# Reshaping a nanobody against a plasmid stabilization protein

The starting design is a 125-residue nanobody that lays its CDR1 and CDR3 loops across helices and a neighbouring strand of the target, a plasmid stabilization system protein from the Bacteroidota/Chlorobiota group. All structures and binding effects here are model predictions, and experiments might disagree.

Target sequence: MSRKVFLSKTAEKKLDKLFKYLITEWSVKVKTDFVEKLDSSLEIIKKQPEIFPESKKGEGLKKCVITKQTILYYRYNSKRINIVTLFDTRQNPKKLDKEI

Starting nanobody: DVQLVESGGGLVQPGGSLRLSCAASGFRVFIRSTGWFRQAPGKEREFIGAIRVSDGSTYYAVSEKGRFTISRDNSKNTLYLQMNSLRPEDTAVYYCAASYLELSSLYNPNYVDYWGQGTLVTVSS

Backbone model:
């Protein structure tokens, strides 16, 4: 049983910025390592979307830590996983409210 | 694993047309863009154009001047490059590319995550 995964426009834009940052300020290898963590986390979410903690920021909103600096936020139902945003843990938590 | 395999290259006369295909297997859900590059002998790899997987939006290098068309068959995970009005300077190895980055970013080869093996196109009278 496999749910379809959808990325919000917000999540897409944030991934672009993050990947460019990782390549430019660190290396292609650092970006590749992050992508592997992202793909691995998504496979877990697809199999068991309920396993990750619920966020207090919104009803049904789940959070998955990708790295110490990056949290993935998603919602799901029986057919879909909706990736809502990625959040930089160093930013003001109130900025997240605008994205959920 | 993601694998990209190009086909359709060959010898063609100036003014002719050629359609390249890129078959993808193992395509990952976070791959958002796919496109074409080429590399002429002694030159750096050059961006041709790209397409967004989610909605089919396209973006082309300005130097391409409208002779090339990118399309994608989502049901077969196959990317196409239709090349028209070919010139000797179009002689190059043509590469299929895929990226986790947004369409507008694919023009930089450092942002490509997966490359095909390449297919040779020779334009000669």
């Amino acid at each position: 049983m496999s749910r379809k995964v959808f990325l919000s426009k917000t999540a897409e834009k944030k991934l672009d910025k993050l990947f460019k940052y990782l390549i430019t300020e660190w290396s292609v290898k650092v970006k590749t390592d992050f992508v592997e963590k992202l793909d691995s986390s998504l496979e877990i979410i697809k199999k068991q979307p309920e396993i990750f903690p619920e966020s207090k920021k919104g009803e049904g909103l789940k959070k998955c830590v990708i790295t110490k600096q990056t949290i993935l936020y998603y919602r799901y139902n029986s057919k879909r996983i909706n990736i809502v945003t990625l959040f930089d843990t160093r930013q003001n938590p109130k900025k997240l409210d605008k994205e959920i | 694993d993601v694998q990209l395999v190009e086909s359709g290259g060959g010898l063609v006369q100036p003014g002719g047309s050629l359609r390249l295909s890129c078959a993808a297997s193992g395509f990952r859900v976070f791959i958002r863009s796919t496109g074409w590059f080429r590399q002429a002998p002694g030159k750096e790899r050059e961006f041709i154009g790209a397409i967004r997987v989610s909605d089919g939006s396209t973006y082309y290098a300005v130097s391409e001047k409208g002779r090339f068309t990118i399309s994608r068959d989502n049901s077969k995970n196959t990317l196409y490059l239709q090349m028209n009005s070919l010139r000797p300077e179009d002689t190059a190895v043509y590469y299929c590319a895929a990226s986790y980055l947004e369409l507008s970013s694919l023009y930089n080869p450092n942002y490509v995550d997966y490359w095909g093996q390449g297919t040779l196109v020779t334009v000669s009278s």

Numbering is sequential along each chain, not by an antibody scheme, and residues belong to the binder unless labelled as the target's.

In CDR1, V29 and F30 cover a hydrophobic patch around target L42, flanked by R28 and R32, which pair with acidic side chains. In CDR3, Y100 and L101 meet target F19, Y111 rests on target I23, and D113 pairs with target K31. Each mutant is built on, and compared with, the incumbent, the best design so far.

## 1. R28Y and N110F

R28 forms a salt bridge with target D39, while N110 grazes target I23 and V28. What do R28Y and N110F do together?

Prediction: The pair is predicted to be very harmful. The mutant cannot be placed reliably on the target, and either the lost charge or the added bulk could be responsible.

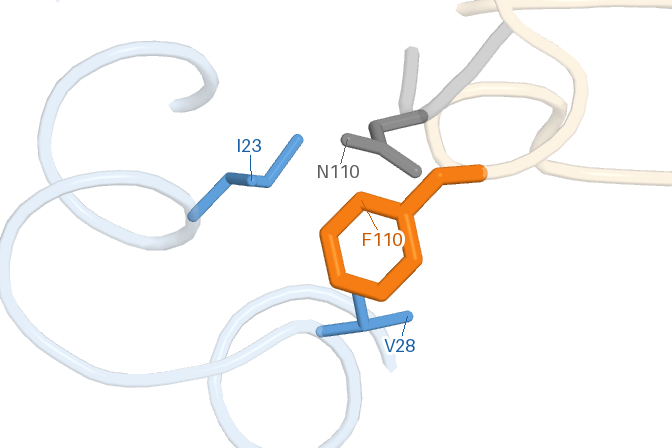
N110F beside target I23 and V28, with the old side chain gray, the new one orange and target residues blue. The close-ups each come from a single predicted structure, whose polar contacts are dashed; the text counts only contacts that most of the models share.

## 2. R28E

What if R28E alone reverses the charge facing target D39?

Prediction: This is predicted to be severely harmful. No dependable pose emerges, plausibly because an attraction becomes a repulsion between two acids.

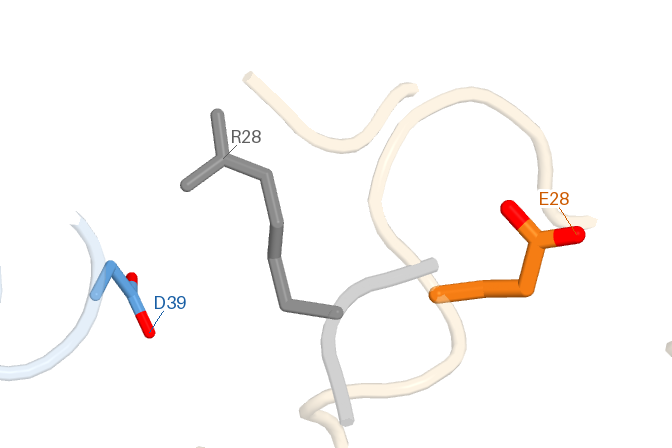
R28E, overlaid on the earlier pose, near target D39.

## 3. R32W and L101D

R32 engages target E12 and D16, and L101 lies against target F19 and K20. How does a mutant with R32W and L101D fare?

Prediction: Great harm is predicted, and the binding mode becomes uncertain. One change removes a positive charge beside acids and the other brings an acid to an aromatic ring, so either might be costly.

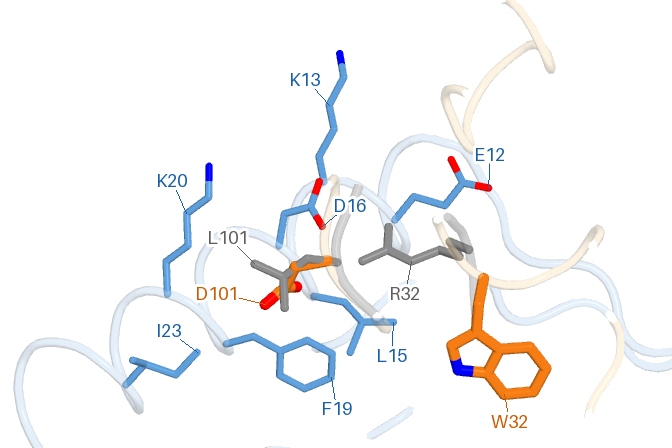
R32W and L101D, overlaid on the earlier pose, around target E12, D16, F19 and K20.

## 4. V29S and S33T

V29 touches target V5 and L42, whereas S33 has no lasting contact. What follows from V29S with S33T?

Prediction: The changes are predicted to be harmless but bring no gain, so the incumbent stays. S29 hydrogen bonds to target K46, perhaps offsetting the packing lost here and at F30 and L101.

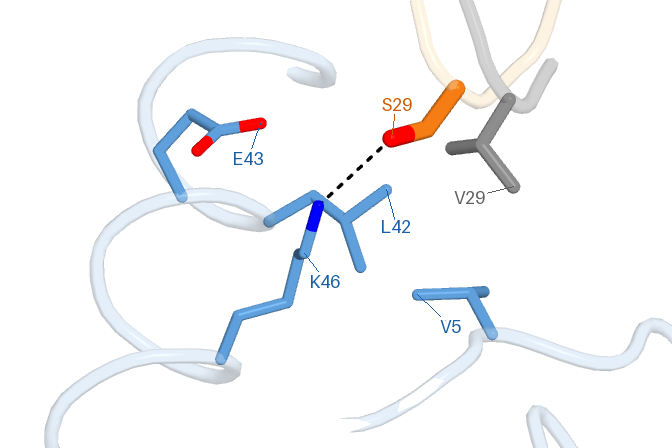
V29S among target V5, L42, E43 and K46.

## 5. Y100H

Y100 sits against target F19 and V35 and hydrogen bonds to target D39. How does the smaller ring of Y100H compare?

Prediction: It is predicted to be very helpful, and this mutant becomes the incumbent. H100 keeps both packing partners but bonds to target K31 instead, while F30 leaves target L7. Histidine probably fits this partly polar site more comfortably.

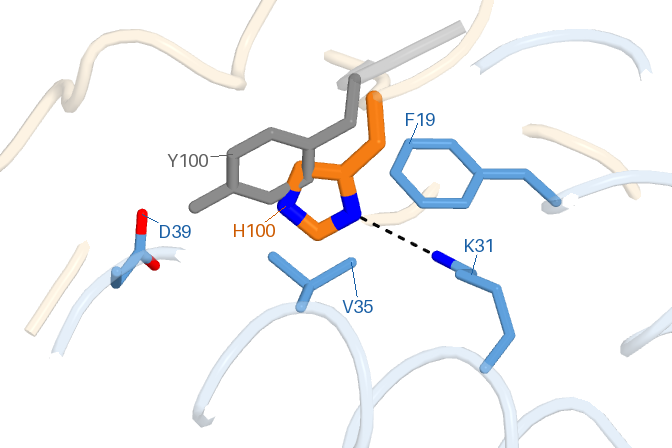
Y100H with target F19, K31, V35 and D39.

## 6. H100I and E102N

H100 contacts target F19, V35 and K31, and E102 leans on target D16, bonding to it through the binder's backbone. What comes of H100I plus E102N?

Prediction: The combination is predicted to be highly harmful, leaving no trustworthy pose. Isoleucine cannot reproduce histidine's hydrogen bond, although E102N may share the blame.

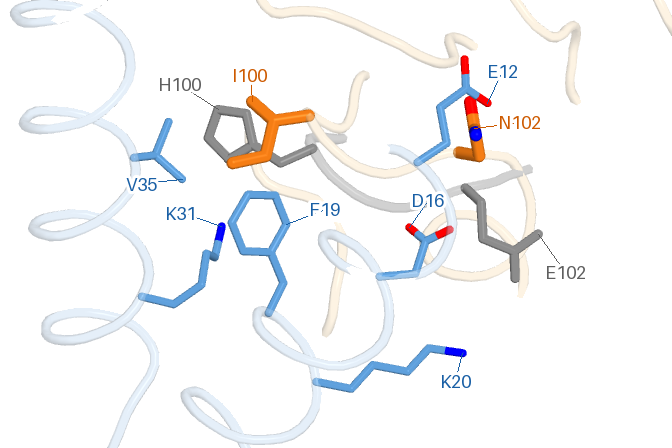
H100I and E102N, overlaid on the earlier pose, near target D16, F19, K31 and V35.

## 7. R28S

In the incumbent, R28 lies along target D39 and pairs with target E43. What happens when R28S shortens it?

Prediction: The change is predicted to be harmless, and the incumbent is kept. S28 hydrogen bonds to target D39, which may compensate for losing the salt bridge and V29's contact with target L42.

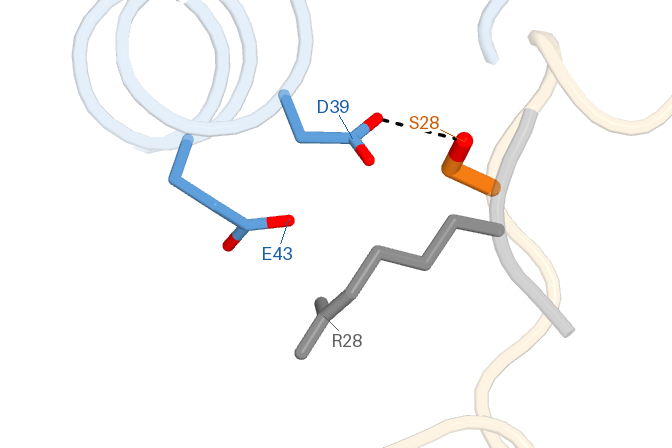
R28S next to target D39 and E43.

## 8. R28Y and L101Y

R28 still meets target D39 and E43, and L101 meets target F19 and K20. What is the effect of R28Y with L101Y?

Prediction: Together they are predicted to be very harmful. The rings may be too bulky, but without a credible pose neither can be singled out.

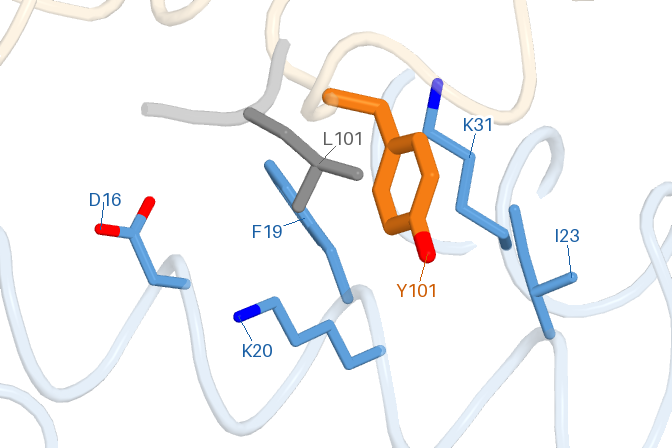
L101Y amid target D16, F19, K20 and I23.

## 9. R28E and S105A

R28 faces target D39 and E43, while S105 hydrogen bonds to target K20. Where do R28E and S105A lead?

Prediction: They are predicted to be strongly harmful. E28 only brushes target V35 and D39, and A105 hardly reaches target K20. Charge repulsion would agree with mutant 2, and the missing hydrogen bond may add to it.

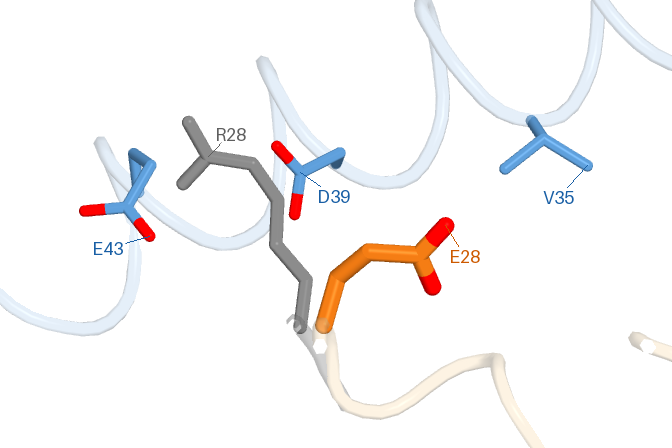
R28E with target V35, D39 and E43.

## 10. R28S and Y107E

R28 contacts target D39 and E43, but Y107 has no regular partner. What if R28S is joined by Y107E?

Prediction: This pairing is predicted to be helpful, and both changes carry forward. S28 again bonds to target D39. Since R28S alone is neutral, Y107E appears to make the difference, yet E107 has no stable target contact to explain why.

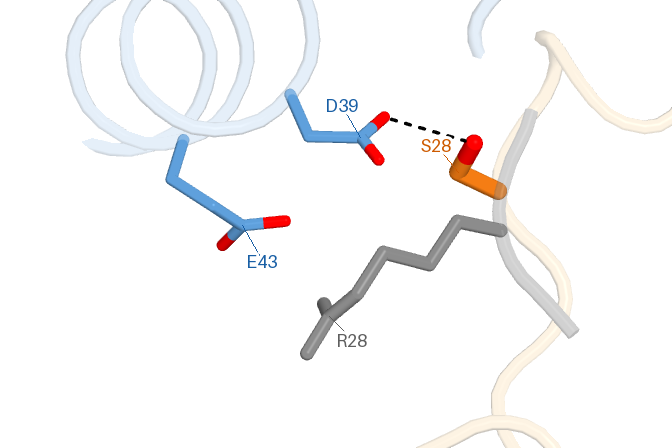
R28S facing target D39 and E43.

## 11. F30L and E102L

F30 nestles among target L15, L38, L42 and I83, and E102's backbone bonds to target D16. How do F30L and E102L perform?

Prediction: They are predicted to be helpful, giving a new incumbent. L30 touches target L38, D39 and L42. L102 keeps the backbone bond and packs against target E12 and D16. R52 gains a salt bridge to target E12 as R32 loses one to target D16. Removing an acid from these acidic surroundings is a plausible benefit, though neither change is tested alone.

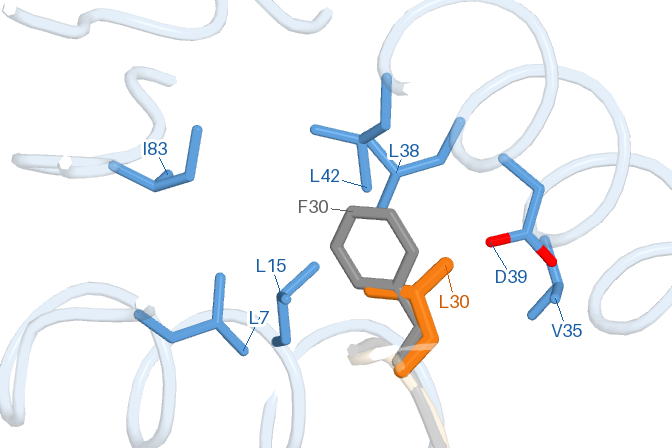
F30L among target L15, L38, D39, L42 and I83.

## 12. L30F and L101K

L30 covers target L38, D39 and L42, and L101 touches target D16, F19 and K20. What results from L30F with L101K?

Prediction: The pair is predicted to be very harmful. F30 recovers its former contacts and K101 forms a salt bridge with target D16, but S105 loses its bond to target K20. Lysine may sit poorly beside target F19 and K20, although its effect is not isolated.

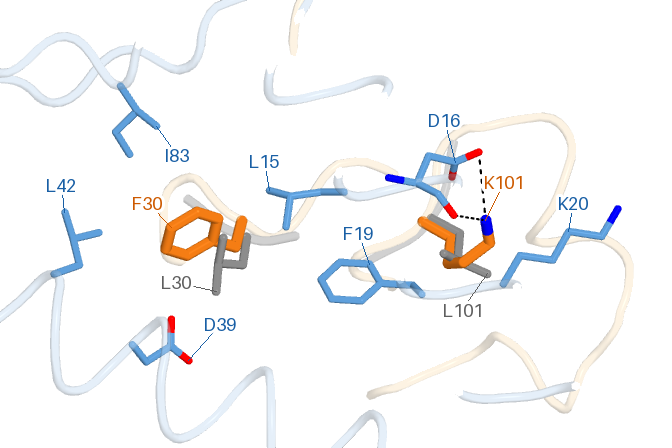
L30F and L101K with target L15, D16, F19, K20 and L42.

## 13. R52K and L102H

R52, in CDR2, pairs with target E12, and L102 rests on target E12 and D16. Do R52K and L102H shift the balance?

Prediction: They are predicted to be harmless, without displacing the incumbent. K52 preserves the salt bridge, H102 retains only the backbone bond, and R32 switches its salt bridge from target E12 to target D16. The preserved polar links may matter more than leucine's packing.

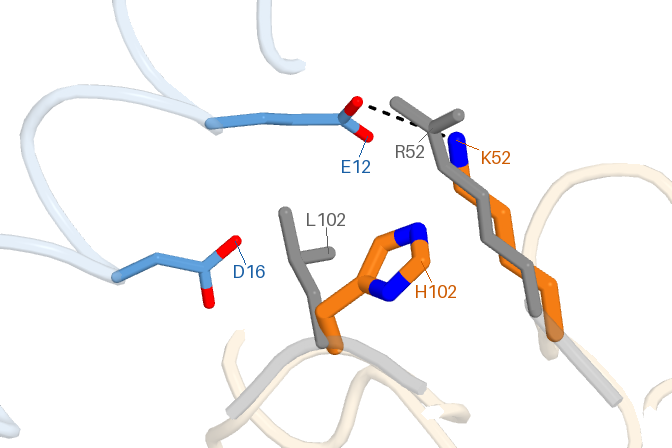
R52K and L102H near target E12 and D16.

## 14. H100D

H100 lies against target F19 and V35 and bonds to target K31. What does H100D do there?

Prediction: It is predicted to be severely harmful. D100 forms a salt bridge with target K31 but loses target V35, and S28 and L30 both lose target D39. The charge pair apparently cannot replace the ring's fit.

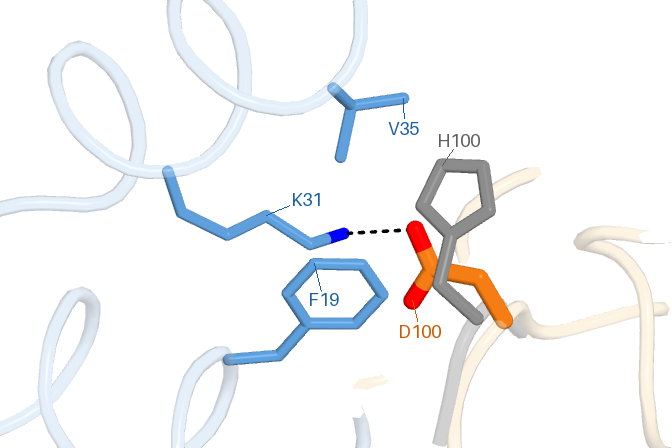
H100D beside target F19, K31 and V35.

## 15. V29L

V29 now touches target V5 and L7. How does the extra carbon of V29L play out?

Prediction: The change is predicted to be harmful. L29 has the same partners, so the contacts offer no explanation, though leucine may fit less neatly against the strand.

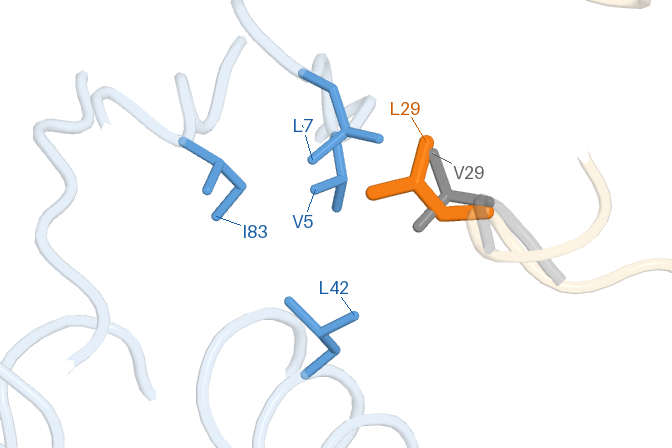
V29L with target V5, L7, L42 and I83.

## 16. S28Y and H100I

S28 bonds to target D39, and H100 engages target F19, V35 and K31. What about S28Y together with H100I?

Prediction: Severe harm is predicted, and no convincing pose is found. Both hydrogen bonds may be lost. Each substitution also appears in earlier unfavorable mutants, but never alone.

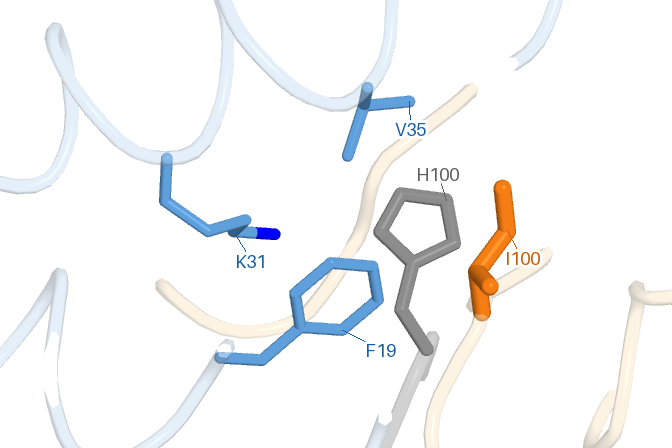
H100I near target F19, K31 and V35.

## 17. V29F and L30H

V29 meets target V5 and L7, and L30 meets target L38, D39 and L42. How does this patch respond to V29F and L30H?

Prediction: The changes are predicted to be highly harmful, leaving the nanobody's placement unresolved. Crowding at 29 or a polar ring among the target's leucines could account for it.

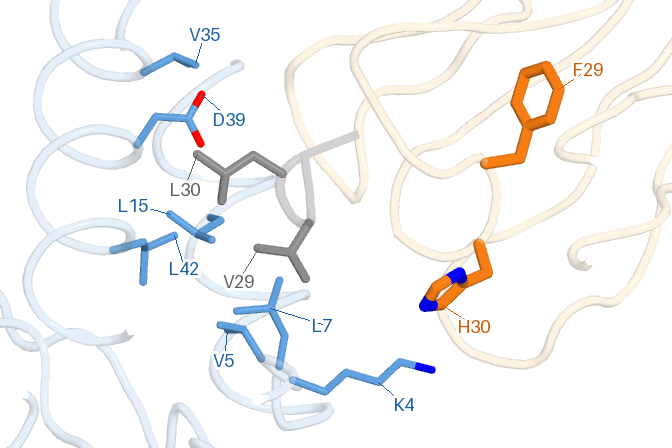
V29F and L30H, overlaid on the earlier pose, around target V5, L7, L15 and L42.

## 18. L30F and S104P

L30 rests on target L38, D39 and L42, while S104 skims target K20. What happens when L30F comes with S104P?

Prediction: The pair is predicted to be helpful, and the mutant takes over as incumbent. F30 additionally reaches target L15 and I83, although contacts elsewhere lapse, including R52's salt bridge. P104 makes no persistent contact. Fuller packing, a stiffer CDR3 or both could explain the gain.

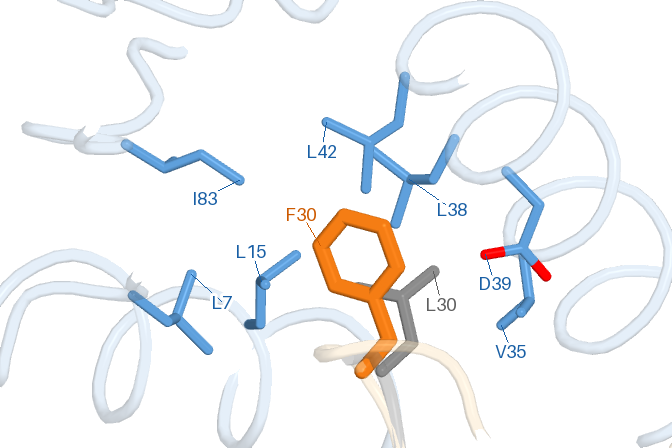
L30F among target L15, L38, D39, L42 and I83.

## What this target wants

Mutant 18 is the best design overall. It differs from the start by R28S, Y100H, E102L, S104P and Y107E, a set predicted to be very helpful, and its interface is modelled with confidence.

Final nanobody: DVQLVESGGGLVQPGGSLRLSCAASGFSVFIRSTGWFRQAPGKEREFIGAIRVSDGSTYYAVSEKGRFTISRDNSKNTLYLQMNSLRPEDTAVYYCAASHLLLPSLENPNYVDYWGQGTLVTVSS

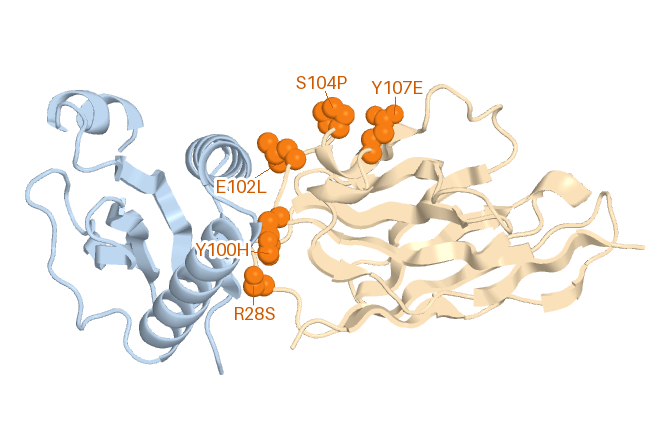
The final complex, with the target pale blue, the binder pale orange and side chains that differ from the start as orange spheres.

In CDR1, the predictions favor serine or arginine at 28 beside target D39, a small residue such as valine at 29, and phenylalanine or leucine at 30 against target L38 and L42. R32 supplies a positive charge near target E12.

In CDR3, the clearest preference is histidine at 100, which combines packing on target F19 and V35 with a hydrogen bond to target K31. The favored designs keep leucine at 101 and have an uncharged residue at 102 whose backbone bonds to target D16. S105, Y111 and D113 complete the interface, while P104 and E107 accompany gains without steady target contacts.

The predictions argue against acids at 28 or 100 and extra bulk at 29. Tyrosine at 28, isoleucine at 100 and charged or aromatic residues at 101 also look unfavorable, although that evidence comes only from paired changes.